An acidic protein surface broken up by hydrophobic side chains sets a binder two chemical tasks. Its carboxylates need partners that compensate for any water they lose, while its nonpolar patches need a close-fitting cover. The largely helical site studied here, on a DsbA family protein from Streptomyces, posed both. All structures and binding effects described below were computed, and none was tested by experiment.

Target sequence: MSDSTTARPVVLDVWCELQCPDCRSALEDLRALRERYGDRLELRLRHFPLEKHKHSFAAAQAAEEAAEQGKGWPYVEATLARTEELAAKGEPFLLEVARELGLDAEELDTALVDGRHILVVDADHAEGKAIGVTGTPTYVIDDQRLDGGKSQEGLRARIEEIADRLLAEADSGSGA

The starting design was a 78-residue minibinder: SEETRKRLEFYREELKINLILAEQQFARKLKENYDEFKIEGKLSKEEFFENLKKIIKKFFETIKRIFKNHPEYFKAAQ

This is the structural model for those sequences.
Amino acid sequence: MSDSTTARPVVLDVWCELQCPDCRSALEDLRALRERYGDRLELRLRHFPLEKHKHSFAAAQAAEEAAEQGKGWPYVEATLARTEELAAKGEPFLLEVARELGLDAEELDTALVDGRHILVVDADHAEGKAIGVTGTPTYVIDDQRLDGGKSQEGLRARIEEIADRLLAEADSGSGA
Amino acid sequence: SEETRKRLEFYREELKINLILAEQQFARKLKENYDEFKIEGKLSKEEFFENLKKIIKKFFETIKRIFKNHPEYFKAAQ
């Protein structure tokens, strides 16, 4: 009898908002984690818009629309790379990024107006608050919260340590 | 609960904001269509009126979506 067991990917949640300079600084590590683990790591962007960042709520909704159009992470990366432009321009910048990526910018504009993504963004924010997120970026892996808002030093290595352990456990499991 | 009440108040305010944004989007699209036709000369008379029909249809569809996406779902959930 063949016992074929597939482990679910390791989930890494990142609470983030798109005006945040520290989230911008995290991009290199997030990119490296995606490359290292491929399909064995599910990297999830969790929205944590901040009232002090005027455009963070709209940007979160734009990122959700971009994800629906198939380019969620490219949109997040492009937007975070230019946080000063988002801060200065707001929604016109969000549409500019959409056009640069070949997205349907008219539909994204409508998504910002009709509120279709408000529920997802608010649910992420509420969950973040419930688990103690107070700043961005904040990582959760294996129910361990790692705060990245002060320093990124050593965080990728810690995430890799946890992910490697979980994957090793799944690979050696007896068909769990 | 207090959390449910705060979330409903948040969505009520978001509804107001979304309606304002819809009116602003409508006004901008009307102005762009007019400018392209009258000032820039980029549109035929027929194109201008076809765009106008689309802009009006899109506006009412957007209003309909705003109400579909808003507070009754959270009120019913809590």

Binder helix 1 ran from target D122 and F57, past I118 and V113, to the acidic pair D109 and E106. Helix 2 lay against target T110 and the stretch from D114 to R116. In each round, a script made substitutions in the working design, the best so far, and the variant was compared with it.

Round 1 combined L21F and K58R, and predicted binding was far weaker. Binder L21 had rested on target V113, while K58 had paired with target E106 and hydrogen-bonded to T110. Both replacements were bulkier and may have crowded the interface, but the variant had no reliable pose in which to check this.

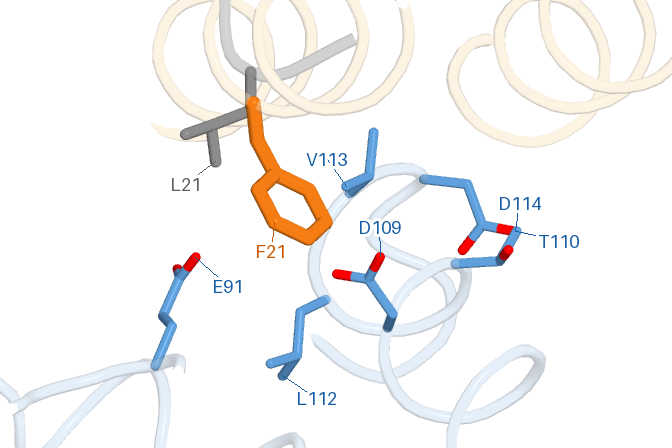
L21F is overlaid on the earlier pose near target E91, L112 and V113, with the old side chain gray, the new one orange and target residues blue. Each close-up shows one of several predicted models, with close polar atoms joined by dashes; some don't hold up in repeat predictions, and the text doesn't count them.

In round 2, F10Y, K58Q and N69D together ranked far worse, leaving the binder's placement uncertain. Binder F10 had lain against target F57 and D122, and N69 had bonded to the backbone of target D114. Losing the charge at 58 and adding a carboxylate at 69 made the binder more negative, plausibly a liability against an acidic surface.

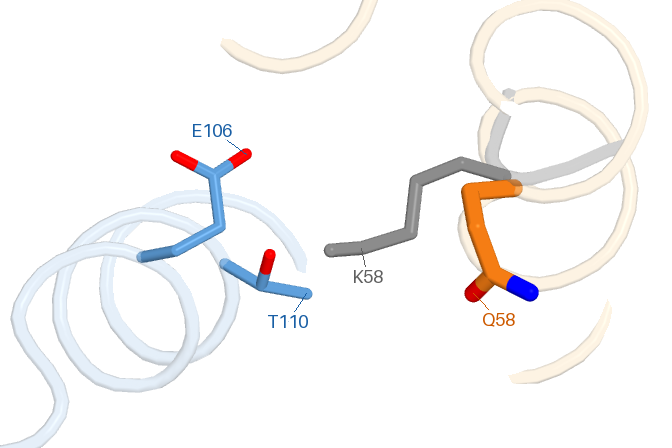
K58Q is overlaid on the earlier pose beside target E106 and T110.

N18V with Q25N, in round 3, gave a much poorer predicted binder with no dependable pose. Binder N18 had hydrogen-bonded to the backbone of target V113, which a valine side chain cannot do. Binder Q25 had reached target D109, and the shorter asparagine may have fallen short.

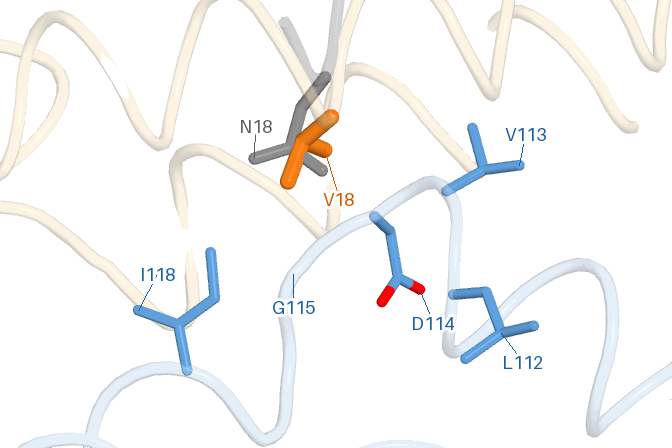
N18V is overlaid on the earlier pose among target L112, V113, D114 and I118.

Round 4 paired Q25L with T62M and was predicted to be severely damaging. Leucine could not keep the bond from binder position 25 to target D109, and methionine added length where binder T62 had only grazed target T110, V113 and D114. Without a settled pose, either remained a possible cause.

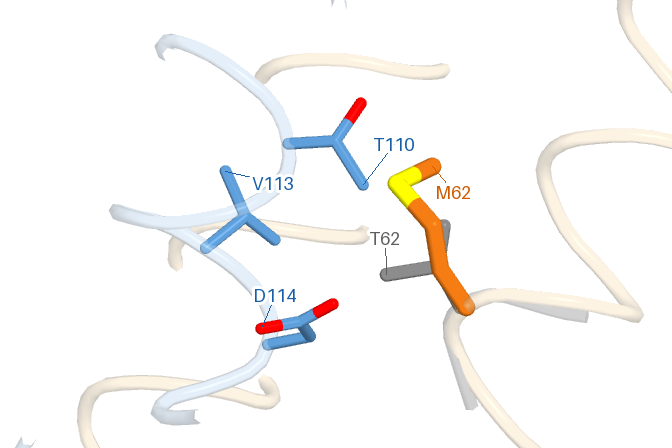
T62M is overlaid on the earlier pose near target T110, V113 and D114.

Round 5 brought E14M and Q25K, which ranked better and entered the working design. Binder M14 covered target F57 and I118 as the glutamate had, but without holding a charge against nonpolar groups. Binder K25 replaced a neutral hydrogen bond to target D109 with salt bridges to D109 and E106, and bonded to target T110 as binder K58 stopped doing so. Both substitutions made chemical sense, though their contributions could not be separated.

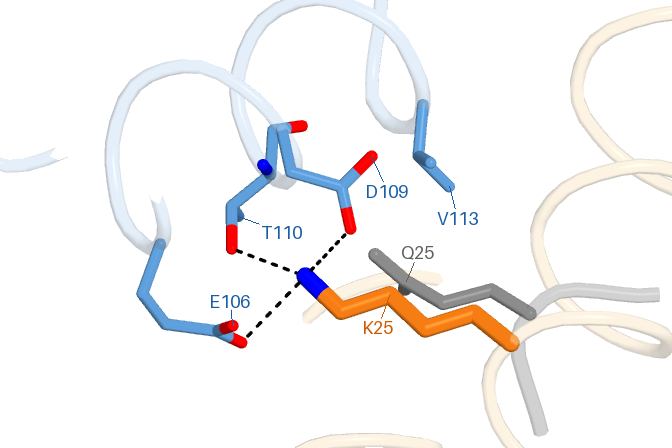
Q25K is shown with target E106, D109, T110 and V113.

R65K, alone in round 6, was predicted to be neutral and was not kept. Lysine still lay against target D114, near the like-charged target R116, but lacked the arginine's salt bridge to D114. That bridge apparently contributed little.

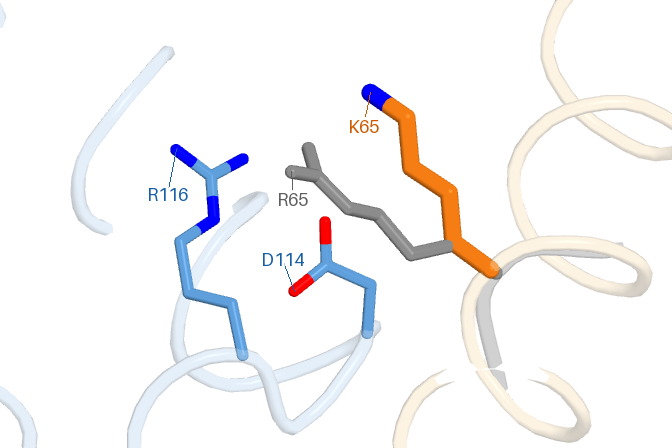
R65K is shown beside target D114 and R116.

In round 7, E3Q and L21V were predicted to be tolerated, with no gain, so the working design stood. Binder position 3 only brushed target K129 in either form, and the smaller valine at 21 still met target V113. Binder K25 lost its bridge to target E106 while gaining contact with V113, perhaps an even exchange.

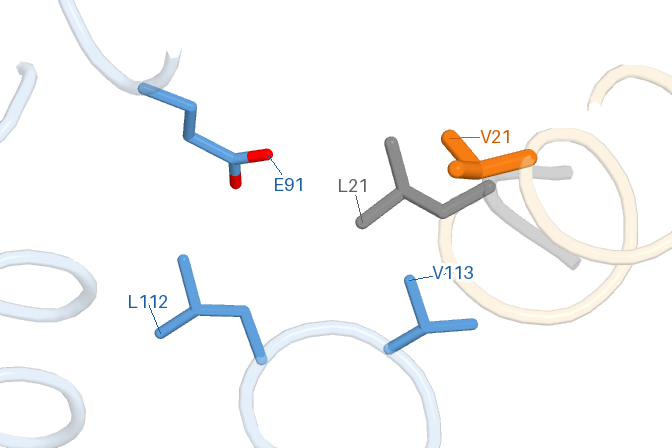
L21V is shown with target E91, L112 and V113.

Predicted binding was weaker with L21M and K25H in round 8. Binder M21 kept the contact with target V113, but H25 offered just a hydrogen bond to target D109 in place of the lysine's salt bridges. Histidine is shorter and mostly uncharged at neutral pH, making it the likelier cause.

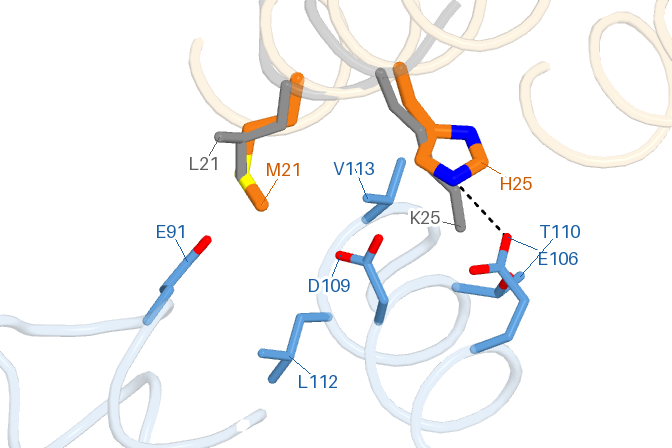
K25H and L21M are shown with target E91, E106, D109 and V113.

Round 9 tried K25R and R65W, and the pair ranked worse. Binder R25 held target D109 and T110 but missed E106, while W65 lay on target D114 without a salt bridge. Arginine's flat, branched tip may fit differently from lysine's compact one, or a large ring may be a poor neighbor for aspartate.

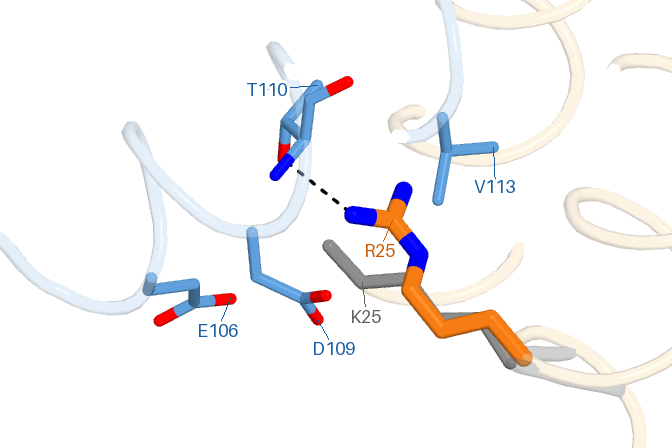
K25R is shown with target E106, D109, T110 and V113.

Y11F, K25W and R28F, in round 10, were predicted to be strongly deleterious, and no credible pose emerged. Binder Y11 lost the hydroxyl that had bonded to target D122, while K25 and R28 lost the charges that had paired with target D109. Facing carboxylates with rings instead of polar partners probably made their burial costly.

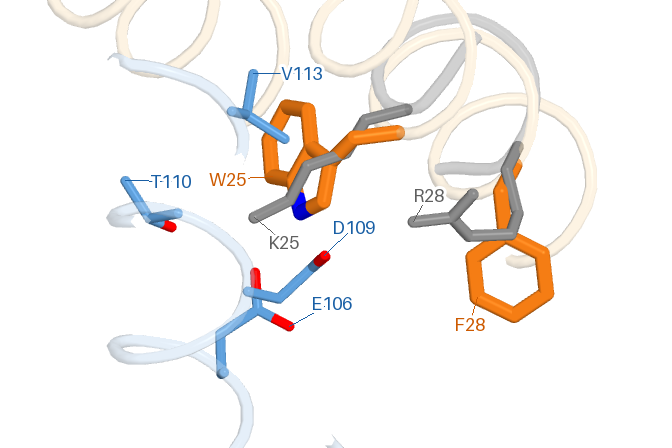
K25W and R28F are overlaid on the earlier pose near target E106, D109 and T110.

Round 11 joined N18V to Y73F and ranked far worse, again without a trustworthy pose. In the working design, binder N18 only skimmed target L112 to G115 and I118, and Y73 had no persistent contact, so the contacts did not explain the loss. N18V had now appeared in two large setbacks, though never alone.

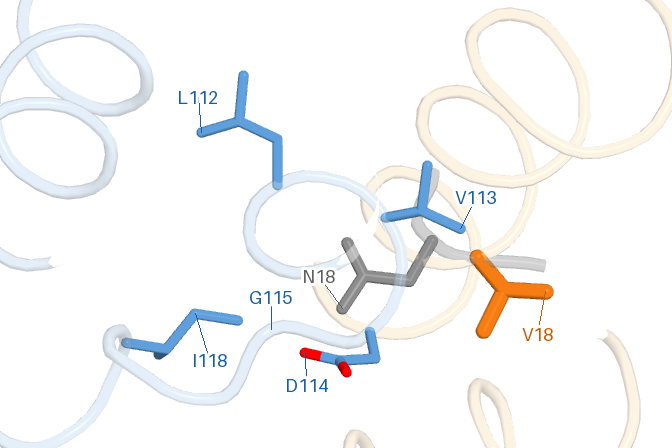
N18V is overlaid on the earlier pose near target V113, D114, G115 and I118.

R7L, I66N and N69Y made a poorer predicted binder in round 12. Binder L7 touched target A126 instead of pairing with D122, and Y11 also lost its hydrogen bond to that aspartate. Binder N66 gained a bond to the backbone of target V113, while Y69 gave up one to the backbone of D114. The new contacts apparently did not make up for those lost.

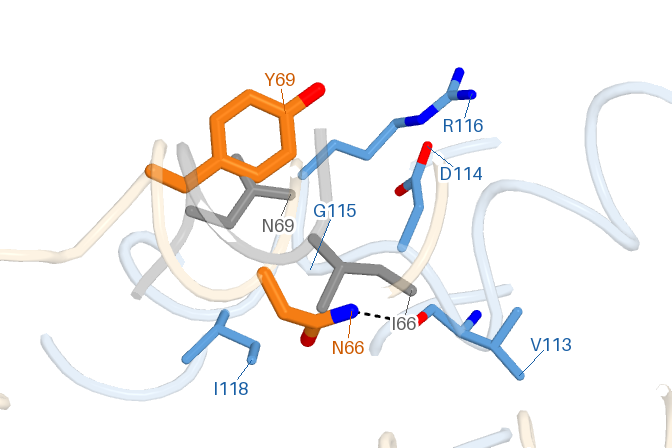
N69Y and I66N are shown with target V113, D114, G115 and R116.

In round 13, A22L, I63L and H70F were predicted to be advantageous, and all were carried forward. Binder L22 and F70 settled against target V113 and I118, respectively, which the old side chains had scarcely reached; position 63 made no lasting contact either way. Binder K25 also switched from target E106 to E91 while keeping D109. Fuller coverage of the nonpolar residues was a plausible source of the gain.

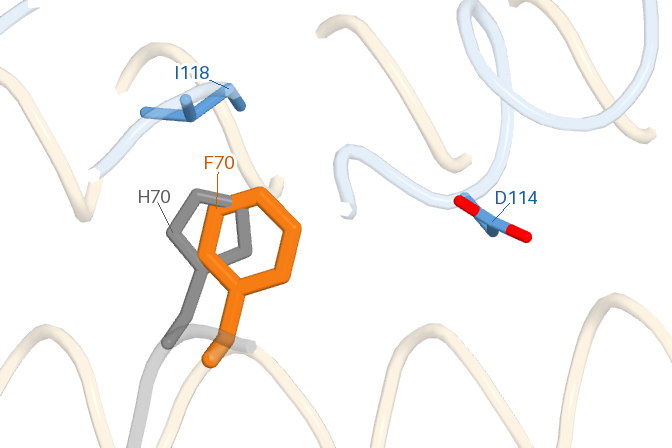
H70F is shown with target D114 and I118.

With R7V, K25R and F70H in round 14, predicted binding was much weaker. Binder R25 preserved the bridges to target E91 and D109, but V7 lost target D122 and H70 moved from target I118 to G115. Binder Y11 also came away from I118 and D122, suggesting that this whole end of the interface had loosened.

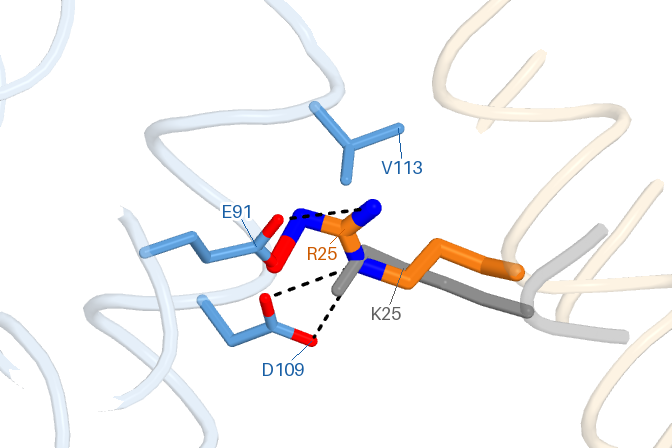
K25R is shown with target E91, D109 and V113.

Round 15 tested L21K alone, which was predicted to be beneficial and joined the working design. Binder L21 had by then lost regular contact with the target, whereas lysine reached target E91. Binder K25 in turn left E91 and regained target E106. The gain likely came from giving these separate acidic groups their own partners.

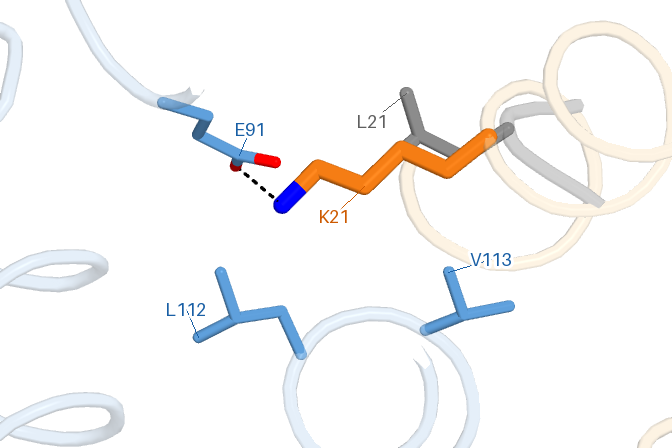
L21K is shown with target E91, L112 and V113.

K29R and K58Q left the ranking essentially unchanged in round 16 and were not adopted. Binder R29 lost the lysine's bridge to target E106, while Q58 exchanged a bridge to target E107 for hydrogen bonds to E106 and T110. A charge at 58 thus seemed dispensable here, a caution against blaming K58Q alone for round 2.

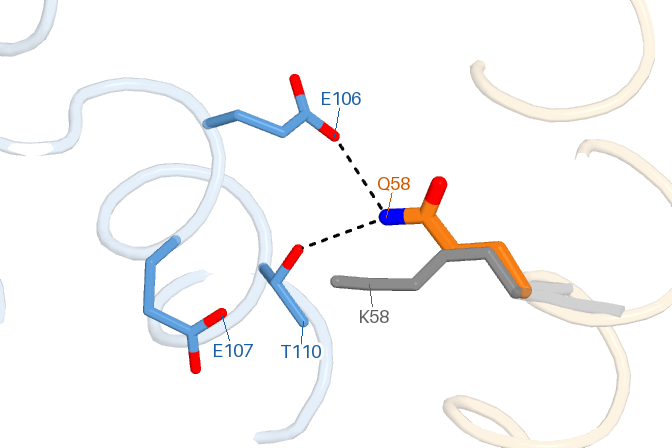
K58Q is shown with target E106, E107 and T110.

Round 17 combined R7Y, F10H and R65N, and ranked worse. Binder Y7 lost the salt bridge to target D122, and H10 hydrogen-bonded to that aspartate but no longer covered target F57. Binder N65 stayed against target D114 without a charge. A neutral hydrogen bond was probably poor compensation for the lost ion pairing and aromatic contact.

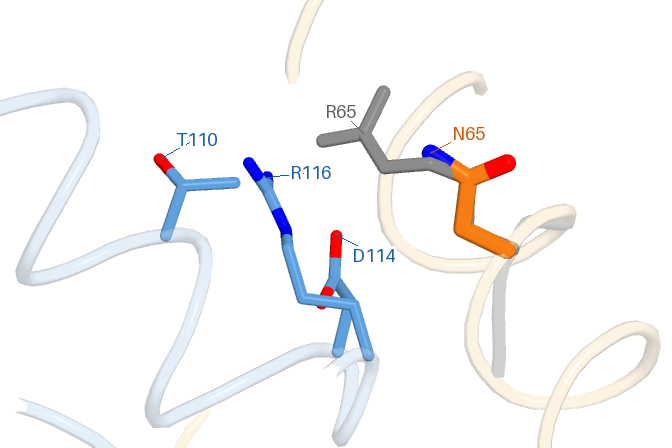
R65N is shown with target T110, D114 and R116.

F26Y and P71K, in round 18, gave a better predicted binder and were retained. Neither binder position engaged the target consistently, before or after. Elsewhere, binder I66 gained contact with target V113, while K58 and T62 lost contacts. These shifts did not clearly explain the gain, though replacing proline may have eased the geometry of helix 2.

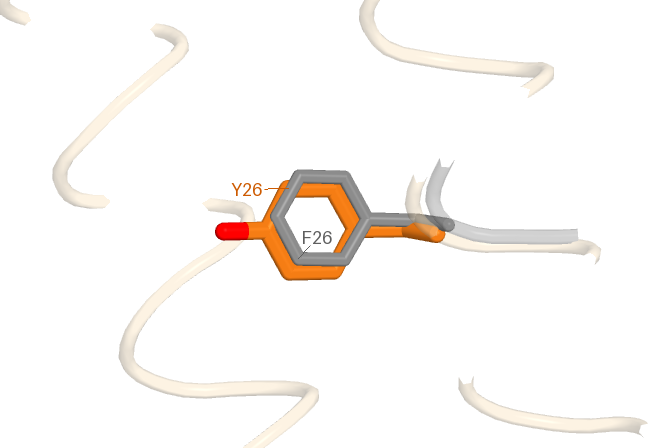
F26Y is shown with no target residue close enough to be drawn.

That variant was the best overall, ranking far better than the start and having a confidently modeled interface. It carried E14M, L21K, A22L, Q25K, F26Y, I63L, H70F and P71K.

Final sequence: SEETRKRLEFYREMLKINLIKLEQKYARKLKENYDEFKIEGKLSKEEFFENLKKIIKKFFETLKRIFKNFKEYFKAAQ

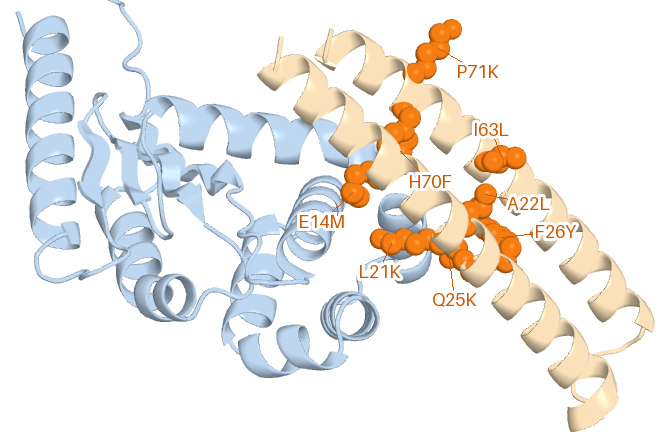
The final complex is shown with the target pale blue, the binder pale orange and side chains that differ from the start as orange spheres.

For this target, the predictions favor a nonpolar center flanked by positive charges. In the center, binder F10 and M14 covered target F57, L22 and I66 met target V113, and Y11, M14, F70 and Y73 surrounded target I118. On one flank, lysines at binder 21, 25 and 29 served target E91, D109 and E106; on the other, binder R7 and the Y11 hydroxyl held target D122. Binder N18, N69 and Y73 supplied hydrogen bonds to the target backbone from V113 to R116, so polar groups appear worth keeping there. Binder 65 accepted either arginine or lysine.

The predictions argue against uncharged residues at binder 7, valine at 18, replacements for lysine at 25 (even arginine), and large rings in place of the charges facing target D109. Those warnings rest on combined substitutions, and the only predicted gain traced to a single change was the lysine at binder 21, within reach of target E91.